Q: The target is the biotin carboxyl carrier protein subunit of a bacterial acetyl-CoA carboxylase: MGNLVSPLAGNVWKINVSVGDVVEMDDEVIILEALKMETPIYASDAGTVVKIAVKEGESVSEDQVLVVIE

The starting binder is a nanobody: QVQLQESGGGLVQPGGSLRLSCAASGLTSHIRLAGWFRQAPGKEREFVAMIKWPTGITDYADSVKGRFTISRDNGKNTVYLQMDSLKPEDTAVYYCAAHRRVSRRYRDPDRYGSWGQGTQVTVSS

Structure prediction before any mutation:
């Protein structure tokens, strides 16, 4: 089980996955916006998305869980 | 499934221009990454350019940067490669590729799930 967490405070701009999607390492999972800059969040390992813990438009904090990948 | 069909290849003199098109059909709303690759005789398929959704961010191989431009028309499900200032070393079969997910390894042809048949570009006097 792996939690994909936010590395910084920001706003969820795009969620590129759905529950049930199979991802590979280095796949772009979520794009955050911080300080007017796009910050892609990549999968660290292969797995299946089992939960998306955030919504597009939501503000997130550093270390907040974004997506659960098993 | 996504089907891809390239067009626009041909014979052109050095310094000339060509515009390649890649028409997509099928599950086109799922495309998040598109790219162009090329393969010259006796060489491996090499990265040329990519474009991603939704941001439209692009990247290019150093050998074509400043001369080639990738673009897209979402209304027509088409990706383009404008090739200017063509050189003999640009001679190759050009392939369009697409995938349902962006990867930071987008220069690796193995990251793409769908491919066109290829179109020949020949740059010769």
């Amino acid at each position: 089980m792996g939690n994909l967490v936010s590395p910084l405070a920001g706003n969820v701009w795009k969620i590129n996955v759905s529950v049930g999607d199979v991802v590979e390492m280095d796949d772009e999972v979520i794009i955050l916006e911080a300080l007017k800059m796009e910050t892609p969040i990549y999968a660290s390992d292969a797995g299946t998305v089992v939960k998306i813990a955030v919504k597009e438009g939501e503000s997130v904090s550093e270390d907040q869980v974004l997506v659960v990948i098993e | 499934q996504v089907q891809l069909q390239e067009s626009g290849g041909g014979l052109v003199q050095p310094g000339g221009s060509l515009r390649l098109s890649c028409a997509a059909s099928g599950l086109t709303s799922h495309i998040r990454l598109a790219g162009w690759f090329r393969q010259a005789p006796g060489k491996e398929r090499e990265f040329v350019a990519m474009i991603k959704w939704p941001t439209g961010i692009t990247d290019y191989a150093d050998s074509v940067k400043g001369r080639f431009t990738i673009s897209r028309d979402n209304g027509k499900n088409t990706v383009y490669l404008q090739m200017d200032s063509l050189k003999p070393e640009d001679t190759a079969v050009y392939y369009c590729a697409a995938h349902r997910r962006v990867s930071r390894r987008y220069r690796d042809p193995d990251r793409y799930g769908s491919w066109g048949q290829g179109t020949q570009v020949t740059v010769s006097s």

What is the site like?

A: Numbered sequentially along each chain, with no antibody scheme, it includes the target's acidic Asp21, Glu24, Asp26, Asp27, Glu28 and Glu38, along with Trp13, Lys14, Ile31 and Tyr42 on its strands. All structures and outcomes here are computed, not measured.

Q: In the first trial, does changing the binder's lysine 52 to histidine weaken binding?

A: Yes, it is predicted to. Neither version of CDR2 gives a reliable pose, so contacts cannot explain why. The starting design remains the reference, the best so far, on which each trial builds.

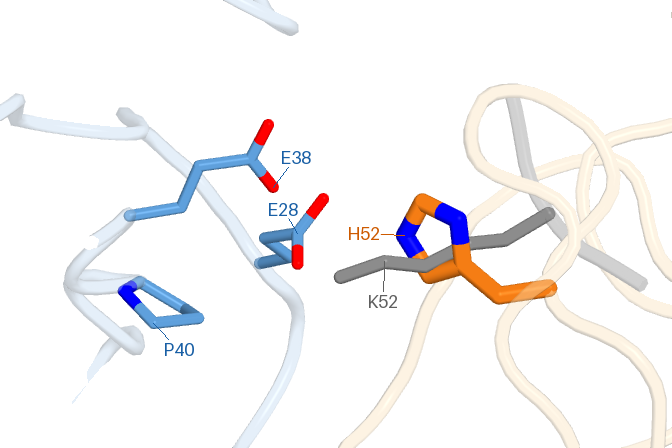
Lysine 52 to histidine, with the old side chain gray, the new one orange, and target Glu28, Glu38 and Pro40 blue. The close-ups each come from a single predicted structure, whose polar contacts are dashed; the text follows the consensus of the predictions, so the two can differ.

Q: Is the variant with proline 54 to aspartate and serine 103 to histidine a weaker or stronger partner?

A: Stronger, the prediction suggests, and it becomes the reference. A credible pose emerges: Asp54 in CDR2 forms a salt bridge with target Lys14, while His103 in CDR3 hydrogen-bonds to the target's Met25 backbone and rests against Asp26 and Asp27. Neither replacement can take sole credit.

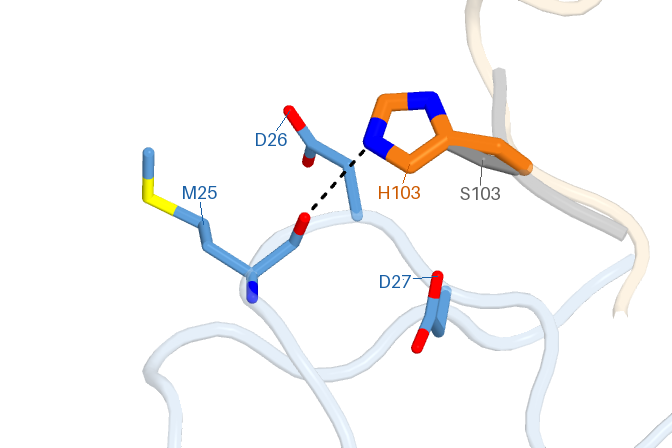
Serine 103 to histidine, beside target Met25, Asp26 and Asp27.

Q: Does arginine 32 to leucine undermine what the reference does well?

A: No, it is predicted to build on it, and is kept. This CDR1 arginine has no stable contact, whereas leucine lies against target Asn16. Binder Lys52 and Thr55 gain packing on target Glu28 and Lys14, respectively, though other contacts go, including Lys52's salt bridge to target Glu38. The shorter side chain may let the loops settle better.

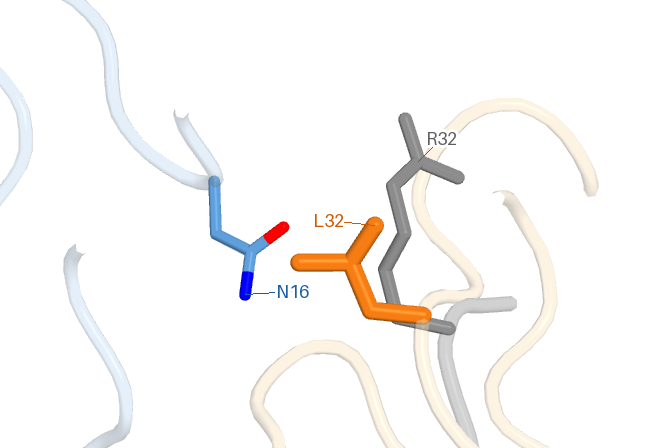
Arginine 32 to leucine, beside target Asn16.

Q: Rate histidine 103 to isoleucine for its effect on binding.

A: Very harmful, most likely, going by the prediction. The binder can no longer be placed reliably. Isoleucine's side chain cannot reproduce histidine's hydrogen bond to the target's Met25 backbone, which may be the reason.

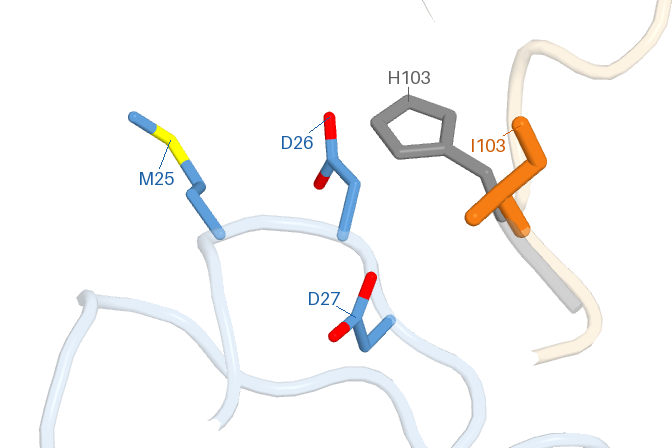
Histidine 103 to isoleucine, near target Met25, Asp26 and Asp27.

Q: Is isoleucine 57 to leucine with arginine 101 to serine predicted to strengthen or weaken binding?

A: To weaken it greatly, leaving no dependable pose. In the reference, Ile57 touches target Trp13 and Glu38, while Arg101 pairs with target Asp21 and lies against Asp27. Either replacement could be responsible.

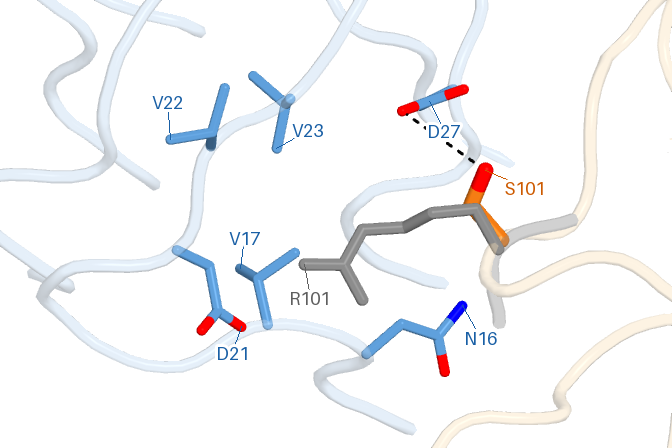
Arginine 101 to serine, with target residues including Asp21, Val22 and Asp27.

Q: Does histidine 103 to valine with arginine 111 to serine weaken binding?

A: Yes, predicted binding falls sharply, and the pose becomes uncertain. Arg111 only grazes target Glu24, so losing His103's hydrogen bond seems the likelier cause. That echoes the isoleucine result, though this trial does not separate the replacements.

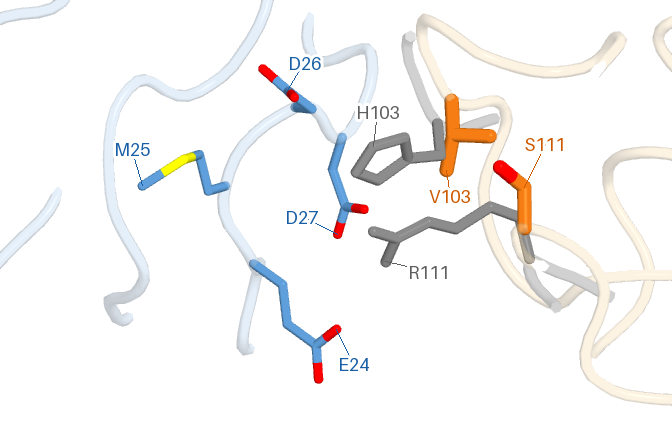
Histidine 103 to valine and arginine 111 to serine, near target Glu24 through Asp27.

Q: Is the variant with threonine 55 to valine and arginine 111 to lysine a weaker or stronger partner?

A: Stronger, as modelled, and both carry forward. Val55 keeps threonine's contacts with target Trp13 and Lys14 and adds Ile31, so a methyl in place of a hydroxyl plausibly suits this nonpolar patch. Lys111 has no lasting contact, and binder Arg101 gains a hydrogen bond to the target's Val22 backbone. Each replacement's share is unknown.

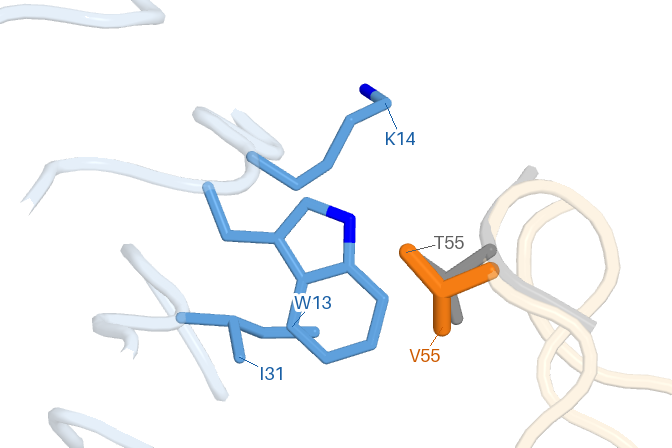
Threonine 55 to valine, beside target Trp13, Lys14 and Ile31.

Q: Does aspartate 54 to proline undermine the reference?

A: Yes, severely, in the prediction. Proline still touches target Lys14 but forms no salt bridge. Binder Val55 also loses target Ile31, and Ile57 loses target Trp13, suggesting that the rigid ring shifts CDR2.

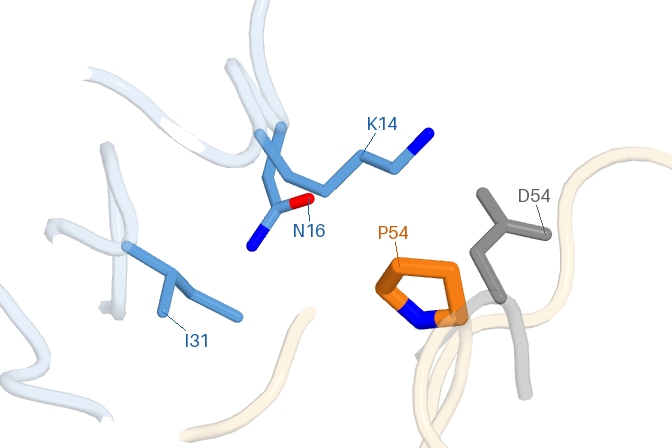
Aspartate 54 to proline, near target Lys14, Asn16 and Ile31.

Q: Rate leucine 32 to tyrosine together with arginine 104 to leucine.

A: Very harmful, by the computed estimate, with no trustworthy pose. Leucine cannot replace Arg104's salt bridge to target Asp26, and tyrosine may be too bulky beside target Asn16. The two effects cannot be told apart.

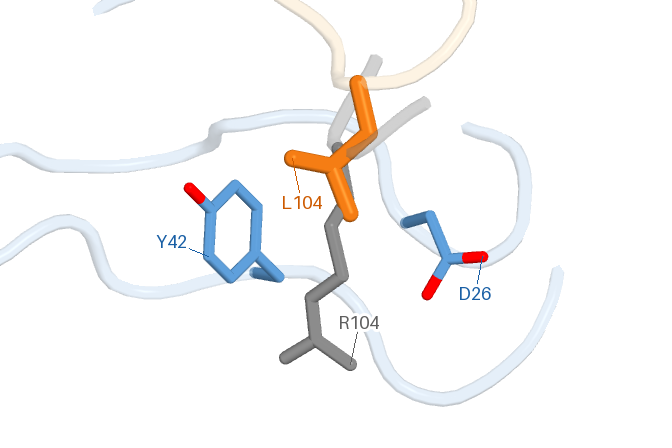
Arginine 104 to leucine, beside target Asp26 and Tyr42.

Q: Is arginine 104 to asparagine predicted to strengthen or weaken binding?

A: To weaken it greatly. Asparagine keeps the backbone hydrogen bond with target Asp26 and still lies against that residue and Tyr42. The salt bridge to Asp26 disappears, which points to the positive charge as important.

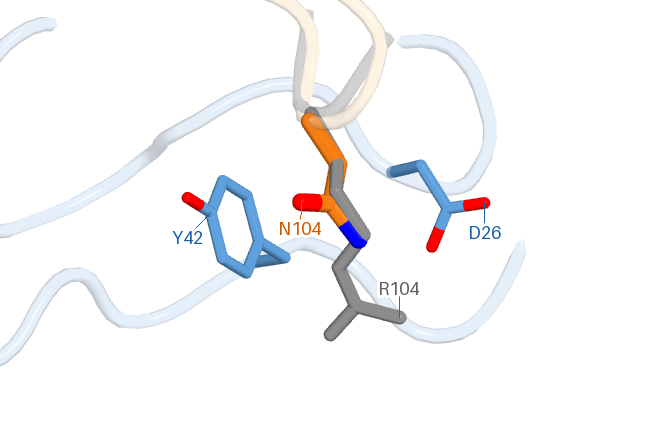
Arginine 104 to asparagine, beside target Asp26 and Tyr42.

Q: Does lysine 52 to tyrosine with valine 55 to phenylalanine weaken binding?

A: Yes, by a large predicted margin. Tyr52 reaches target Ile31 but trades the salt bridge with target Glu28 for a hydrogen bond. Phe55 touches the same residues as valine. Binder Asp54 loses target Lys14 and Ile57 loses target Glu38, perhaps because the rings crowd the loop.

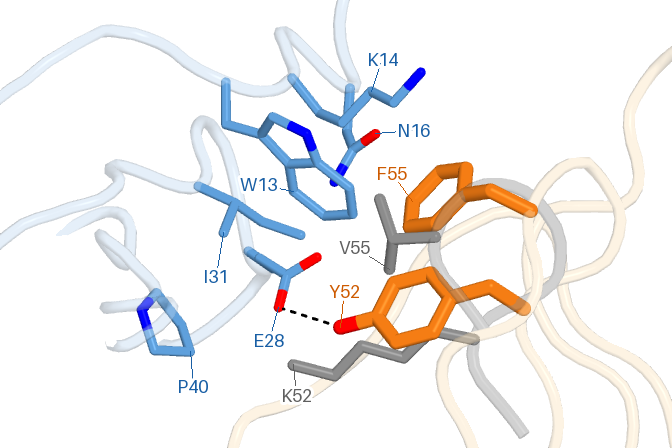
Lysine 52 to tyrosine and valine 55 to phenylalanine, with target residues including Trp13, Lys14, Glu28 and Ile31.

Q: Does lysine 52 to tyrosine alone make a weaker or stronger partner?

A: Much weaker, it appears from the prediction. Again a hydrogen bond replaces the salt bridge to target Glu28, and binder Asp54 and Val55 lose some packing. Tyrosine suffices for the damage, suggesting that a flexible, positive side chain fits here better than a ring.

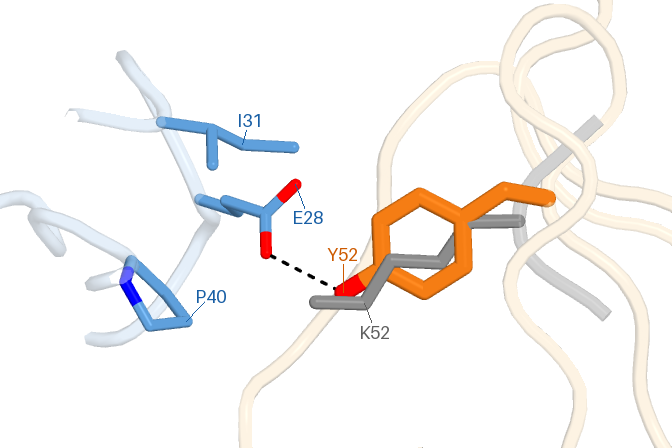
Lysine 52 to tyrosine, near target Glu28, Ile31 and Pro40.

Q: Does threonine 58 to alanine with lysine 111 to arginine undermine the reference?

A: No, it is predicted to keep pace, so the reference stands. Position 58 has no consistent target contact either way. Arg111 gains a salt bridge to target Glu24 without evident benefit, possibly because an exposed charge pair competes with water.

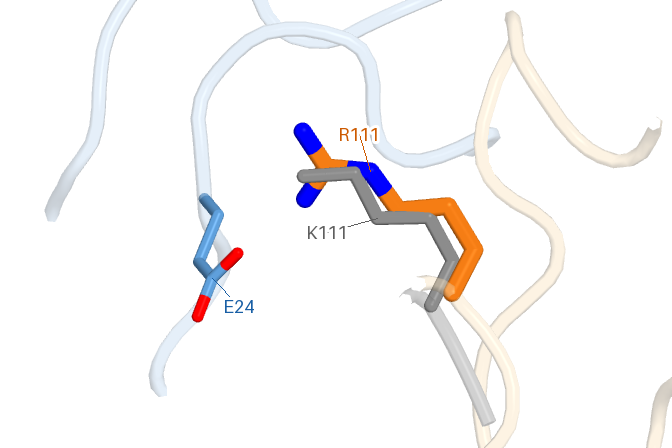
Lysine 111 to arginine, beside target Glu24.

Q: How does valine 102 to isoleucine rate?

A: Neutral, most likely, as computed, and it is not kept. Both residues lie against target Glu28 and share a backbone-to-backbone hydrogen bond with it, so the extra carbon finds no new partner. Binder Arg101 loses its hydrogen bond to target Val22.

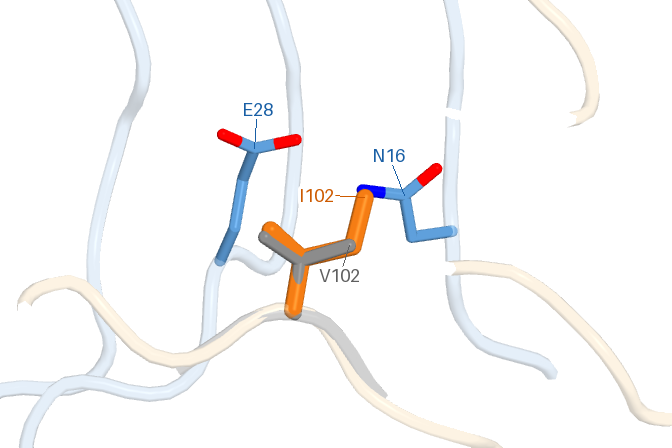
Valine 102 to isoleucine, near target Asn16 and Glu28.

Q: Is valine 102 to threonine predicted to strengthen or weaken binding?

A: To weaken it. The contacts do not explain this: those with target Glu28 persist, and binder Arg101 even gains a salt bridge to target Asp27. Partly burying a hydroxyl may carry a cost that valine and isoleucine avoid.

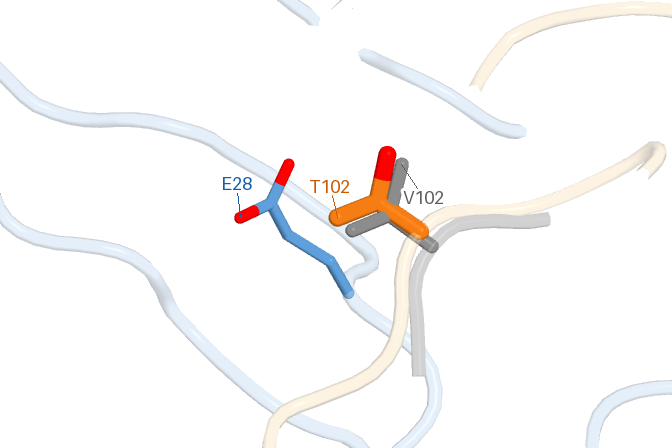
Valine 102 to threonine, beside target Glu28.

Q: Does isoleucine 57 to valine weaken binding?

A: No, predicted binding looks unaffected. Valine still reaches target Trp13 and Glu38, so the extra carbon seems dispensable. The reference keeps isoleucine.

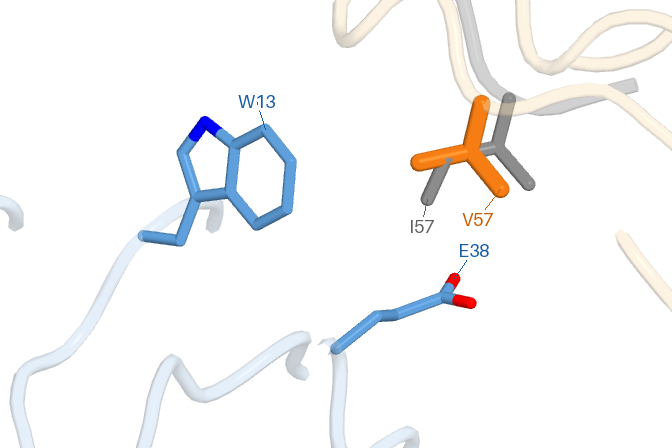
Isoleucine 57 to valine, beside target Trp13 and Glu38.

Q: Is the variant with aspartate 54 to leucine and isoleucine 57 to serine a weaker or stronger partner?

A: Apparently neither, in the prediction, and the reference stays. Leu54 rests on target Lys14 without a salt bridge, while Ser57 exchanges packing on target Trp13 and Glu38 for a hydrogen bond to Glu38. Unless serine compensates, proline's earlier cost probably reflects loop shape more than lost charge.

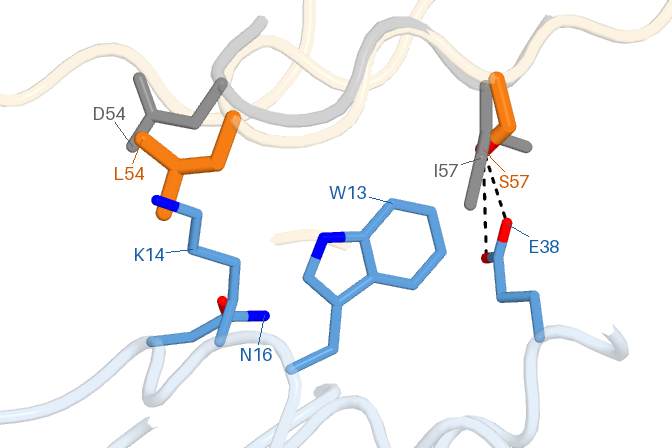
Aspartate 54 to leucine and isoleucine 57 to serine, near target Trp13, Lys14, Asn16 and Glu38.

Q: Does arginine 101 to isoleucine undermine what the reference does well?

A: No, it is predicted to build on it, giving a new reference. Isoleucine gives up the salt bridge to target Asp21 and lies along target Asp27 and Glu28, while binder Arg100 takes over hydrogen bonding to the target's Val22 backbone. Even acidic residues offer carbon surfaces, and fitting them may matter more here than pairing charges.

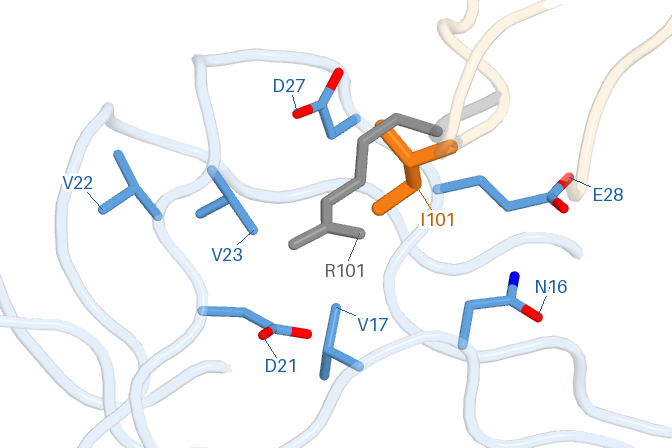
Arginine 101 to isoleucine, with target residues including Asp21, Val22, Asp27 and Glu28.

Q: Rate isoleucine 101 to arginine combined with histidine 103 to serine.

A: Very harmful, the prediction indicates. Arg101 regains target Asp21, but Arg100 loses its bond to target Val22. Ser103 only brushes target Asp26 and Asp27 and misses the Met25 backbone. A new salt bridge from binder Arg105 to target Asp26 does not make up the difference. Both replacements probably contribute.

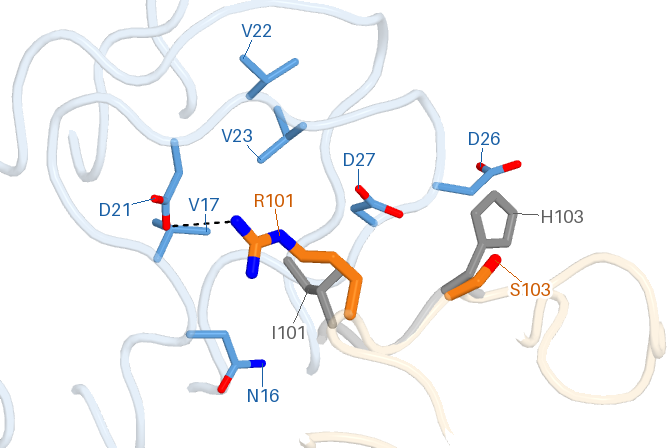
Isoleucine 101 to arginine and histidine 103 to serine, with target residues including Asp21, Val22, Asp26 and Asp27.

Q: Which design is best overall?

A: The predictions favor this one: QVQLQESGGGLVQPGGSLRLSCAASGLTSHILLAGWFRQAPGKEREFVAMIKWDVGITDYADSVKGRFTISRDNGKNTVYLQMDSLKPEDTAVYYCAAHRIVHRRYRDPDKYGSWGQGTQVTVSS

It carries Leu32, Asp54, Val55, Ile101, His103 and Lys111. Its interface is confidently modelled, and its predicted binding is far better than the starting design's.

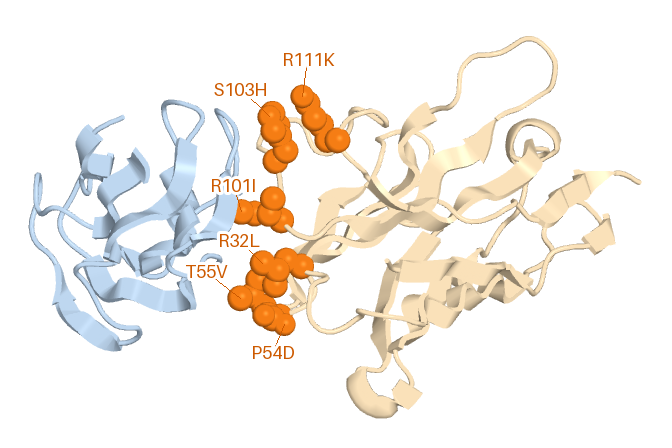
The final complex, with the target pale blue, the binder pale orange and side chains that differ from the start as orange spheres.

Q: What does this target want from a binder?

A: The predictions favor positive charge at particular places: binder Lys52 against target Glu28, and Arg104 against target Asp26. They favor a CDR3 that follows the acidic loop through backbone hydrogen bonds, with nonpolar side chains at 101 and 102 and His103 reaching the target's Met25 backbone. Leucine suits position 32 beside target Asn16, and valine appears to suit 55 against target Trp13 and Ile31. Binder positions 57, 58 and 111 look more tolerant.

They disfavor proline at 54, histidine or tyrosine at 52, threonine at 102, replacing His103, and removing the charge at 104. Extra salt bridges alone do not reliably improve predicted binding.